Student: The target is a bacterial glutaredoxin: MAKVEIYTWQYCPFCIRAKALLDLKKIDYDEYPIDGNQAEREKMSIRAKGKTTVPQIFINNQSVGGCDELYALEESNQLDNLINQNK

The starting design is a 76-residue minibinder: NPDLDELIRLIFKLQDVMIKLENEPDVSDAIKEQKRLIRELKRFMKKAKLSEVDELWARHYLKIAEEILEMVEAAQ

How does it sit on the target?

Tutor: Binder helices 1 and 3 meet around target Tyr11 and Pro13, and helix 3 continues along the target helix bearing Ile16, Arg17, Ala20, Asp23 and Leu24. All structures and binding effects here are predictions, so experiments might disagree.

Student: Binder Met18 touches target Tyr11. Binder Tyr61 hydrogen-bonds to that residue's backbone and rests against target Tyr11, Pro13 and Ile16. True or false: M18W+Y61F binds less well than our template, the starting design.

Tutor: True, predicted binding is far weaker. No reliable binding arrangement emerges, and neither mutation can be blamed individually.

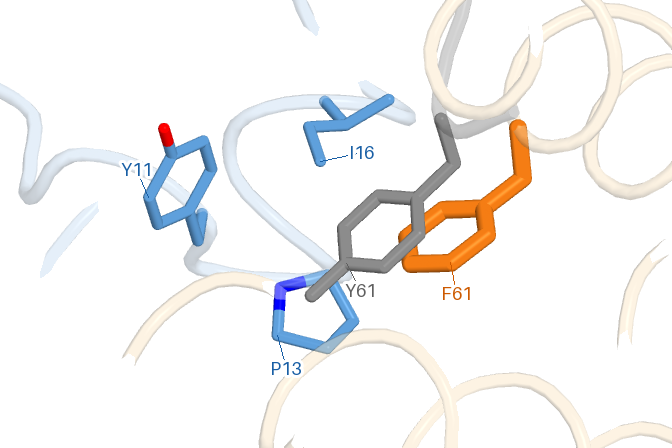
Y61F beside target Tyr11, Pro13 and Ile16, with the old side chain gray, the new one orange and target residues blue. Only one of the repeated predictions is pictured each time, with dashes for its possible hydrogen bonds; only those that persist from model to model count as bonds in the text.

Student: Y61N+I68Y changes that tyrosine again, along with binder Ile68, which touches target Tyr11. Does this candidate show enhanced affinity over the template?

Tutor: No, predicted affinity is greatly diminished. Its placement is also uncertain, and the two effects cannot be separated.

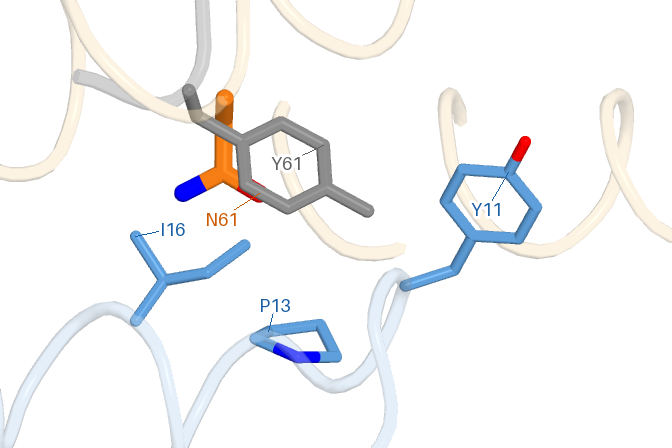
Y61N beside target Tyr11, Pro13 and Ile16.

Student: I wonder how Y61L alone, replacing that hydrogen-bonding ring, affects recognition of the target.

Tutor: Modelled recognition suffers badly. Binder Leu61 touches only target Ile16, while binder Leu56 and His60 lose contact with target Leu24 and Ala20, respectively. Tyrosine's reach and hydroxyl probably help seat the helix.

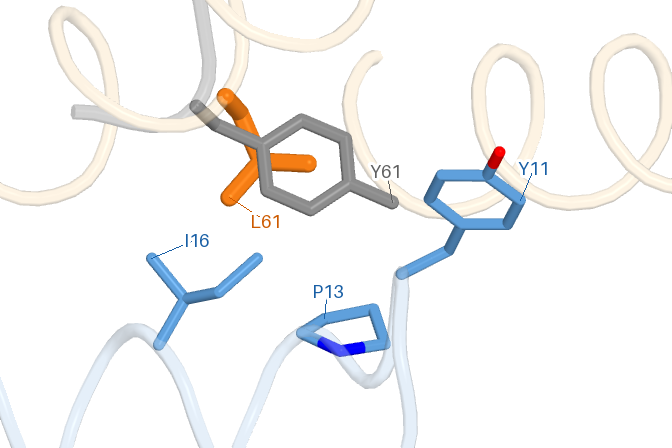
Y61L beside target Tyr11, Pro13 and Ile16.

Student: Binder Phe12 lies against target Pro13 and Phe14. True or false: F12I weakens binding.

Tutor: True, it is predicted to bind less well. Isoleucine only grazes target Pro13 and misses Phe14, and binder His60 loses target Ala20. A shorter, branched side chain apparently cannot cover both rings.

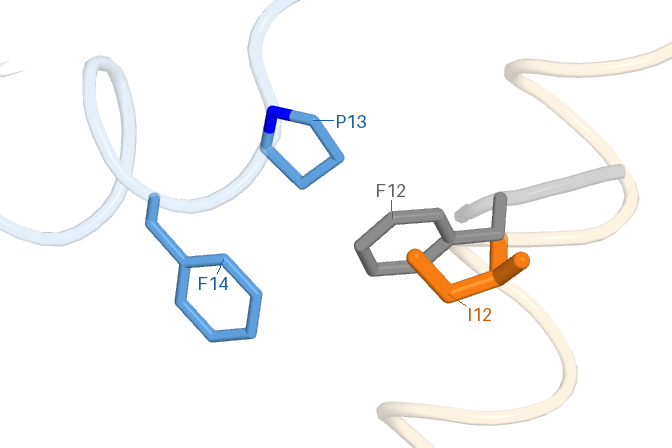
F12I beside target Pro13 and Phe14.

Student: Binder Met71 makes no lasting target contact. Does M71E enhance affinity?

Tutor: No, computed affinity is comparable. Glutamate makes no lasting contact either, which probably explains it. The template stays.

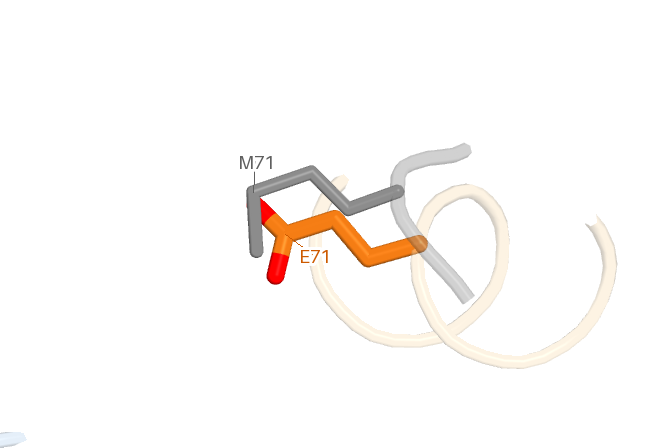
M71E, with no target residue close enough to draw.

Student: Binder Trp57 touches target Pro13, Ile16 and Arg17 and hydrogen-bonds to the Pro13 backbone. Could you help me understand the effect of W57F on recognition?

Tutor: Predicted recognition improves, and this becomes the template. Phenylalanine keeps those neighbours without the hydrogen bond. The smaller ring may fit more comfortably, though the contacts alone don't explain the gain.

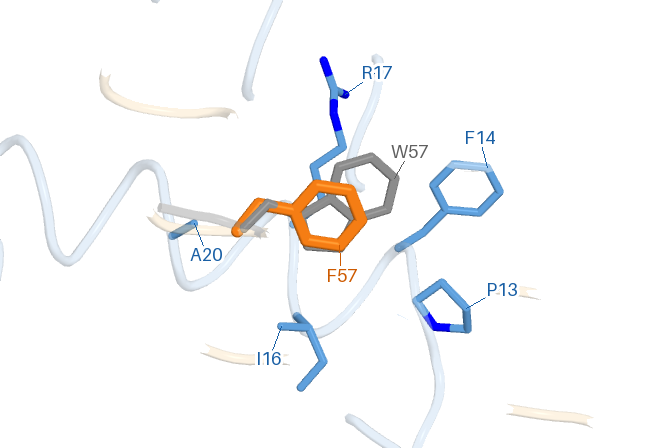
W57F among target Pro13, Phe14, Ile16, Arg17 and Ala20.

Student: True or false: with Y61D replacing the ring that meets target Tyr11, Pro13 and Ile16, the binder no longer matches the new template.

Tutor: True, it is expected to bind far less well, and it finds no convincing position. Aspartate is probably too short for the backbone bond, and its charge costly to bury.

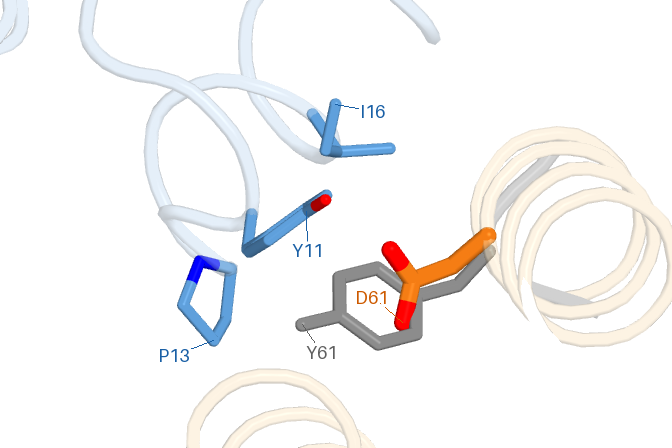
Y61D laid onto the earlier design's pose, with target Tyr11, Pro13 and Ile16.

Student: Binder Lys20 has no consistent partner on the target. Does K20R show enhanced affinity?

Tutor: No, it is comparable in the prediction. Arginine keeps the charge and likewise finds no partner, so lysine stays.

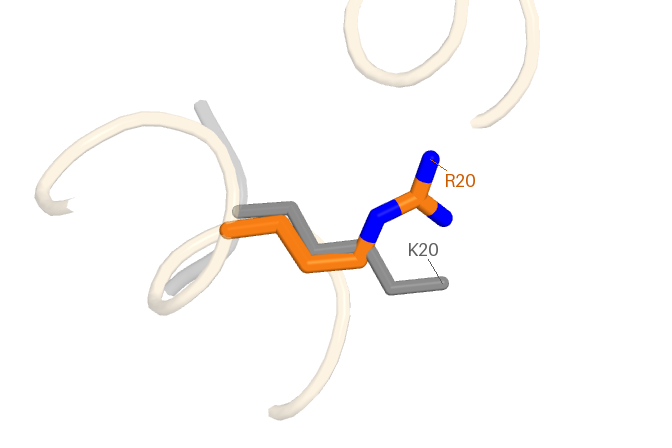
K20R, with no target residue near enough to show.

Student: Binder Ile64 sits against target Tyr11 and Ile16. I wonder what I64F does to recognition.

Tutor: Predicted recognition suffers greatly. The ring touches target Gln10 and Tyr11, leaving Ile16, and binder Tyr61 loses its packing against target Tyr11. The extra bulk may disturb that neighbouring anchor.

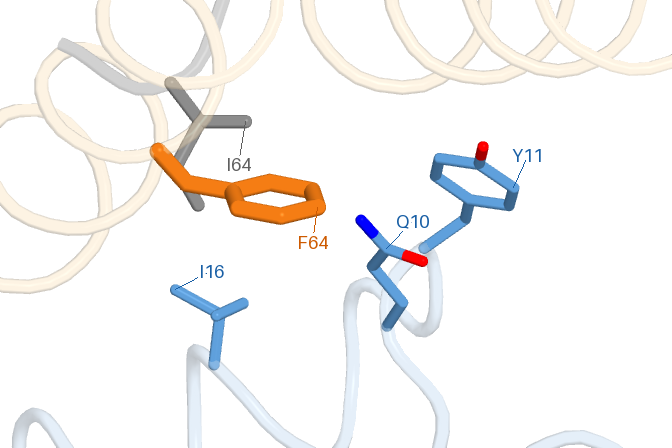
I64F beside target Gln10, Tyr11 and Ile16.

Student: Binder His60 touches target Ala20 and hydrogen-bonds to target Asp23. True or false: H60R binds less well than the template.

Tutor: False; it is predicted to bind better, so H60R joins W57F in the template. Arginine lies against target Asp23 and forms a salt bridge, a charge pairing that likely drives the gain. Meanwhile binder Ile8 reaches target Phe14, and binder Met18 and Glu22 let go of target Tyr11.

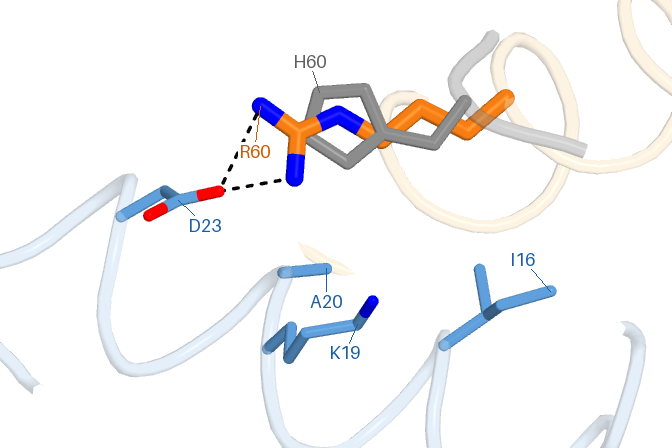
H60R with target Ile16, Lys19, Ala20 and Asp23.

Student: Binder Val53 nestles among target Ala20, Leu21, Leu24 and Tyr71. Is affinity enhanced by V53E?

Tutor: No, computed affinity drops sharply. Glutamate loses target Ala20 and comes close to target Glu74, although binder Glu22 regains its hydrogen bond to target Tyr11. A negative charge in a greasy patch, near another negative charge, is the likely problem.

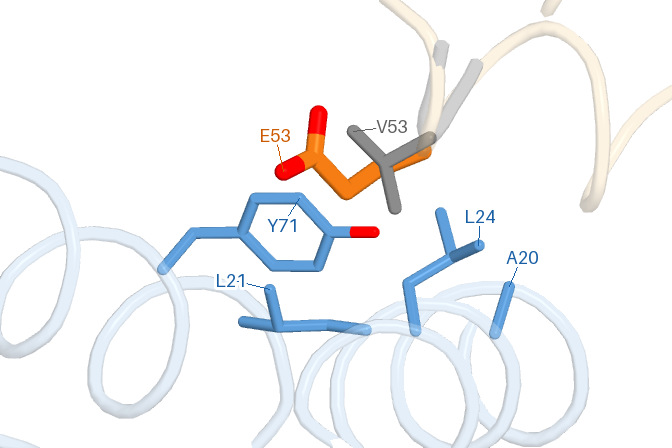
V53E among target Ala20, Leu21, Leu24 and Tyr71.

Student: Binder Ile11 touches target Pro13, and binder Ile64 touches target Tyr11 and Ile16. How does I11A+I64L affect recognition?

Tutor: Modelled recognition improves, and both mutations enter the template. Alanine still meets target Pro13, while leucine keeps only target Tyr11. That tyrosine also gains packing from binder Gln15 and Met18 and a hydrogen bond from binder Glu22. Helix 1 may settle closer, but neither mutation can take the credit alone.

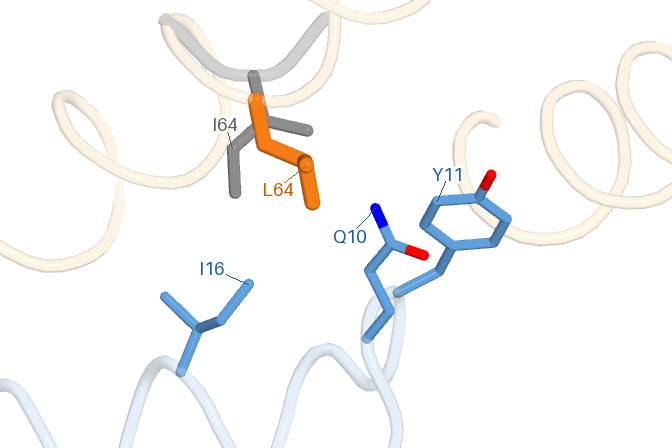
I64L beside target Gln10, Tyr11 and Ile16.

Student: Binder Ile8 contacts target Phe14, and binder Phe57 contacts target Pro13, Ile16 and Arg17. True or false: I8L+F57Q weakens binding.

Tutor: True, predicted binding is much weaker. Leucine keeps target Phe14. Glutamine touches target Ile16 and Arg17 and hydrogen-bonds to Arg17 and the Pro13 backbone, but loses the packing against Pro13. Polar bonds seem a poor substitute for the ring, though the mutations aren't separated here.

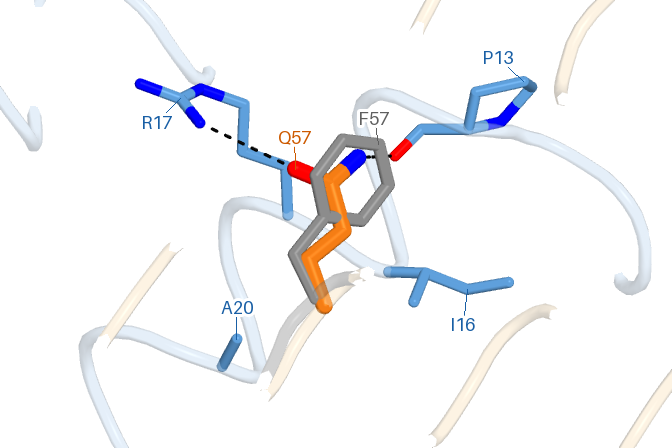
F57Q among target Pro13, Ile16, Arg17 and Ala20.

Student: Binder Gln15 rests on target Tyr11 and Pro13. Does Q15R enhance affinity over the template?

Tutor: No, expected affinity is comparable, so glutamine stays. Arginine touches the same residues, and its charge apparently adds little.

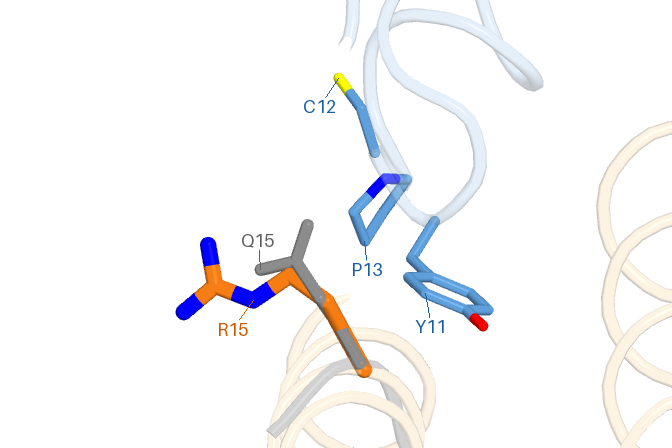
Q15R beside target Tyr11, Cys12 and Pro13.

Student: Binder Arg60 leans on target Asp23 in a salt bridge. I wonder how R60Y changes recognition.

Tutor: Predicted recognition looks essentially the same, and arginine stays. Tyrosine hydrogen-bonds to target Asp23 and contacts target Ile16, Ala20 and Asp23, while binder Leu56 picks up target Leu24. Broader packing may offset the lost charge pair.

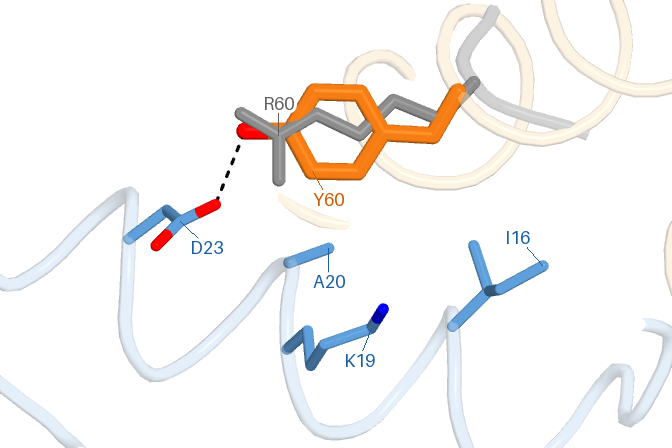
R60Y with target Ile16, Lys19, Ala20 and Asp23.

Student: Binder Ile8 meets target Phe14, and binder Leu56 meets target Ala20. True or false: I8L+L56V binds less well than the template.

Tutor: False; it is predicted to bind about as well, and the template is unchanged. Both contacts survive these conservative swaps. That suggests, without proving it, that F57Q caused the earlier loss.

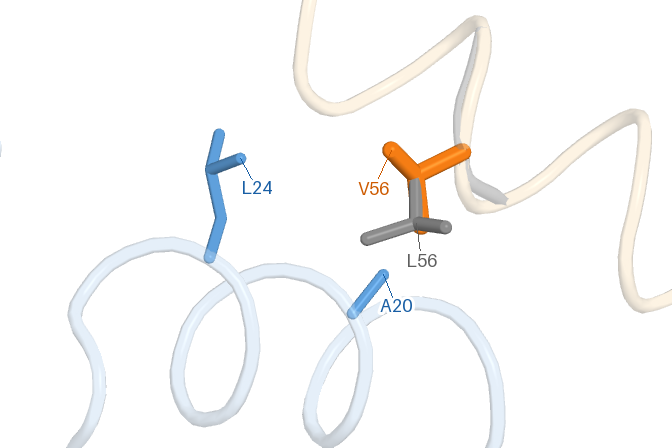
L56V beside target Ala20 and Leu24.

Student: Which design comes out best overall?

Tutor: The one carrying I11A+W57F+H60R+I64L, with a confidently modelled interface and far better predicted binding than the start: NPDLDELIRLAFKLQDVMIKLENEPDVSDAIKEQKRLIRELKRFMKKAKLSEVDELFARRYLKLAEEILEMVEAAQ

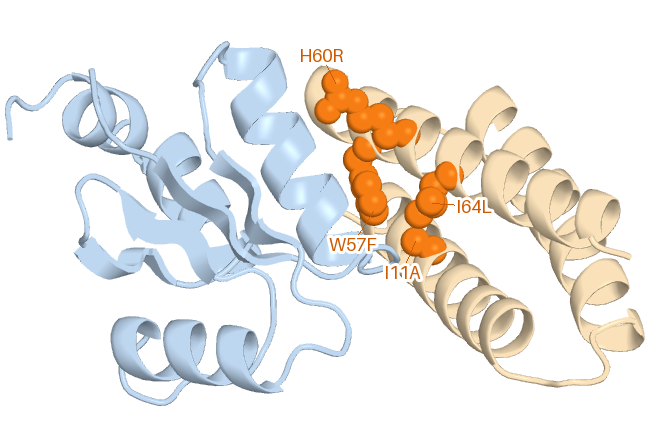
The final complex, with the target pale blue, the binder pale orange and side chains that differ from the start as orange spheres.

Student: So what does this target want from a binder?

Tutor: The predictions favor aromatic rings around target Pro13: binder Phe12, Phe57 in preference to tryptophan, and Tyr61, which also bonds to the backbone of target Tyr11. Binder position 60 does well with arginine or tyrosine engaging target Asp23. Compact hydrophobic Val53 suits the patch around target Leu21, and binder Ala11 and Leu64 are favored as a pair. Binder Asp54 keeps its salt bridge to target Arg17, though no candidate tests its worth. The swaps at binder positions 15, 20 and 71, and at 8 and 56 together, matter little.

On the binder, the predictions argue against replacing Tyr61, trading Phe12 for isoleucine, placing a bulky ring at 64 or a negative charge at 53, and probably against exchanging the ring at 57 for a polar side chain.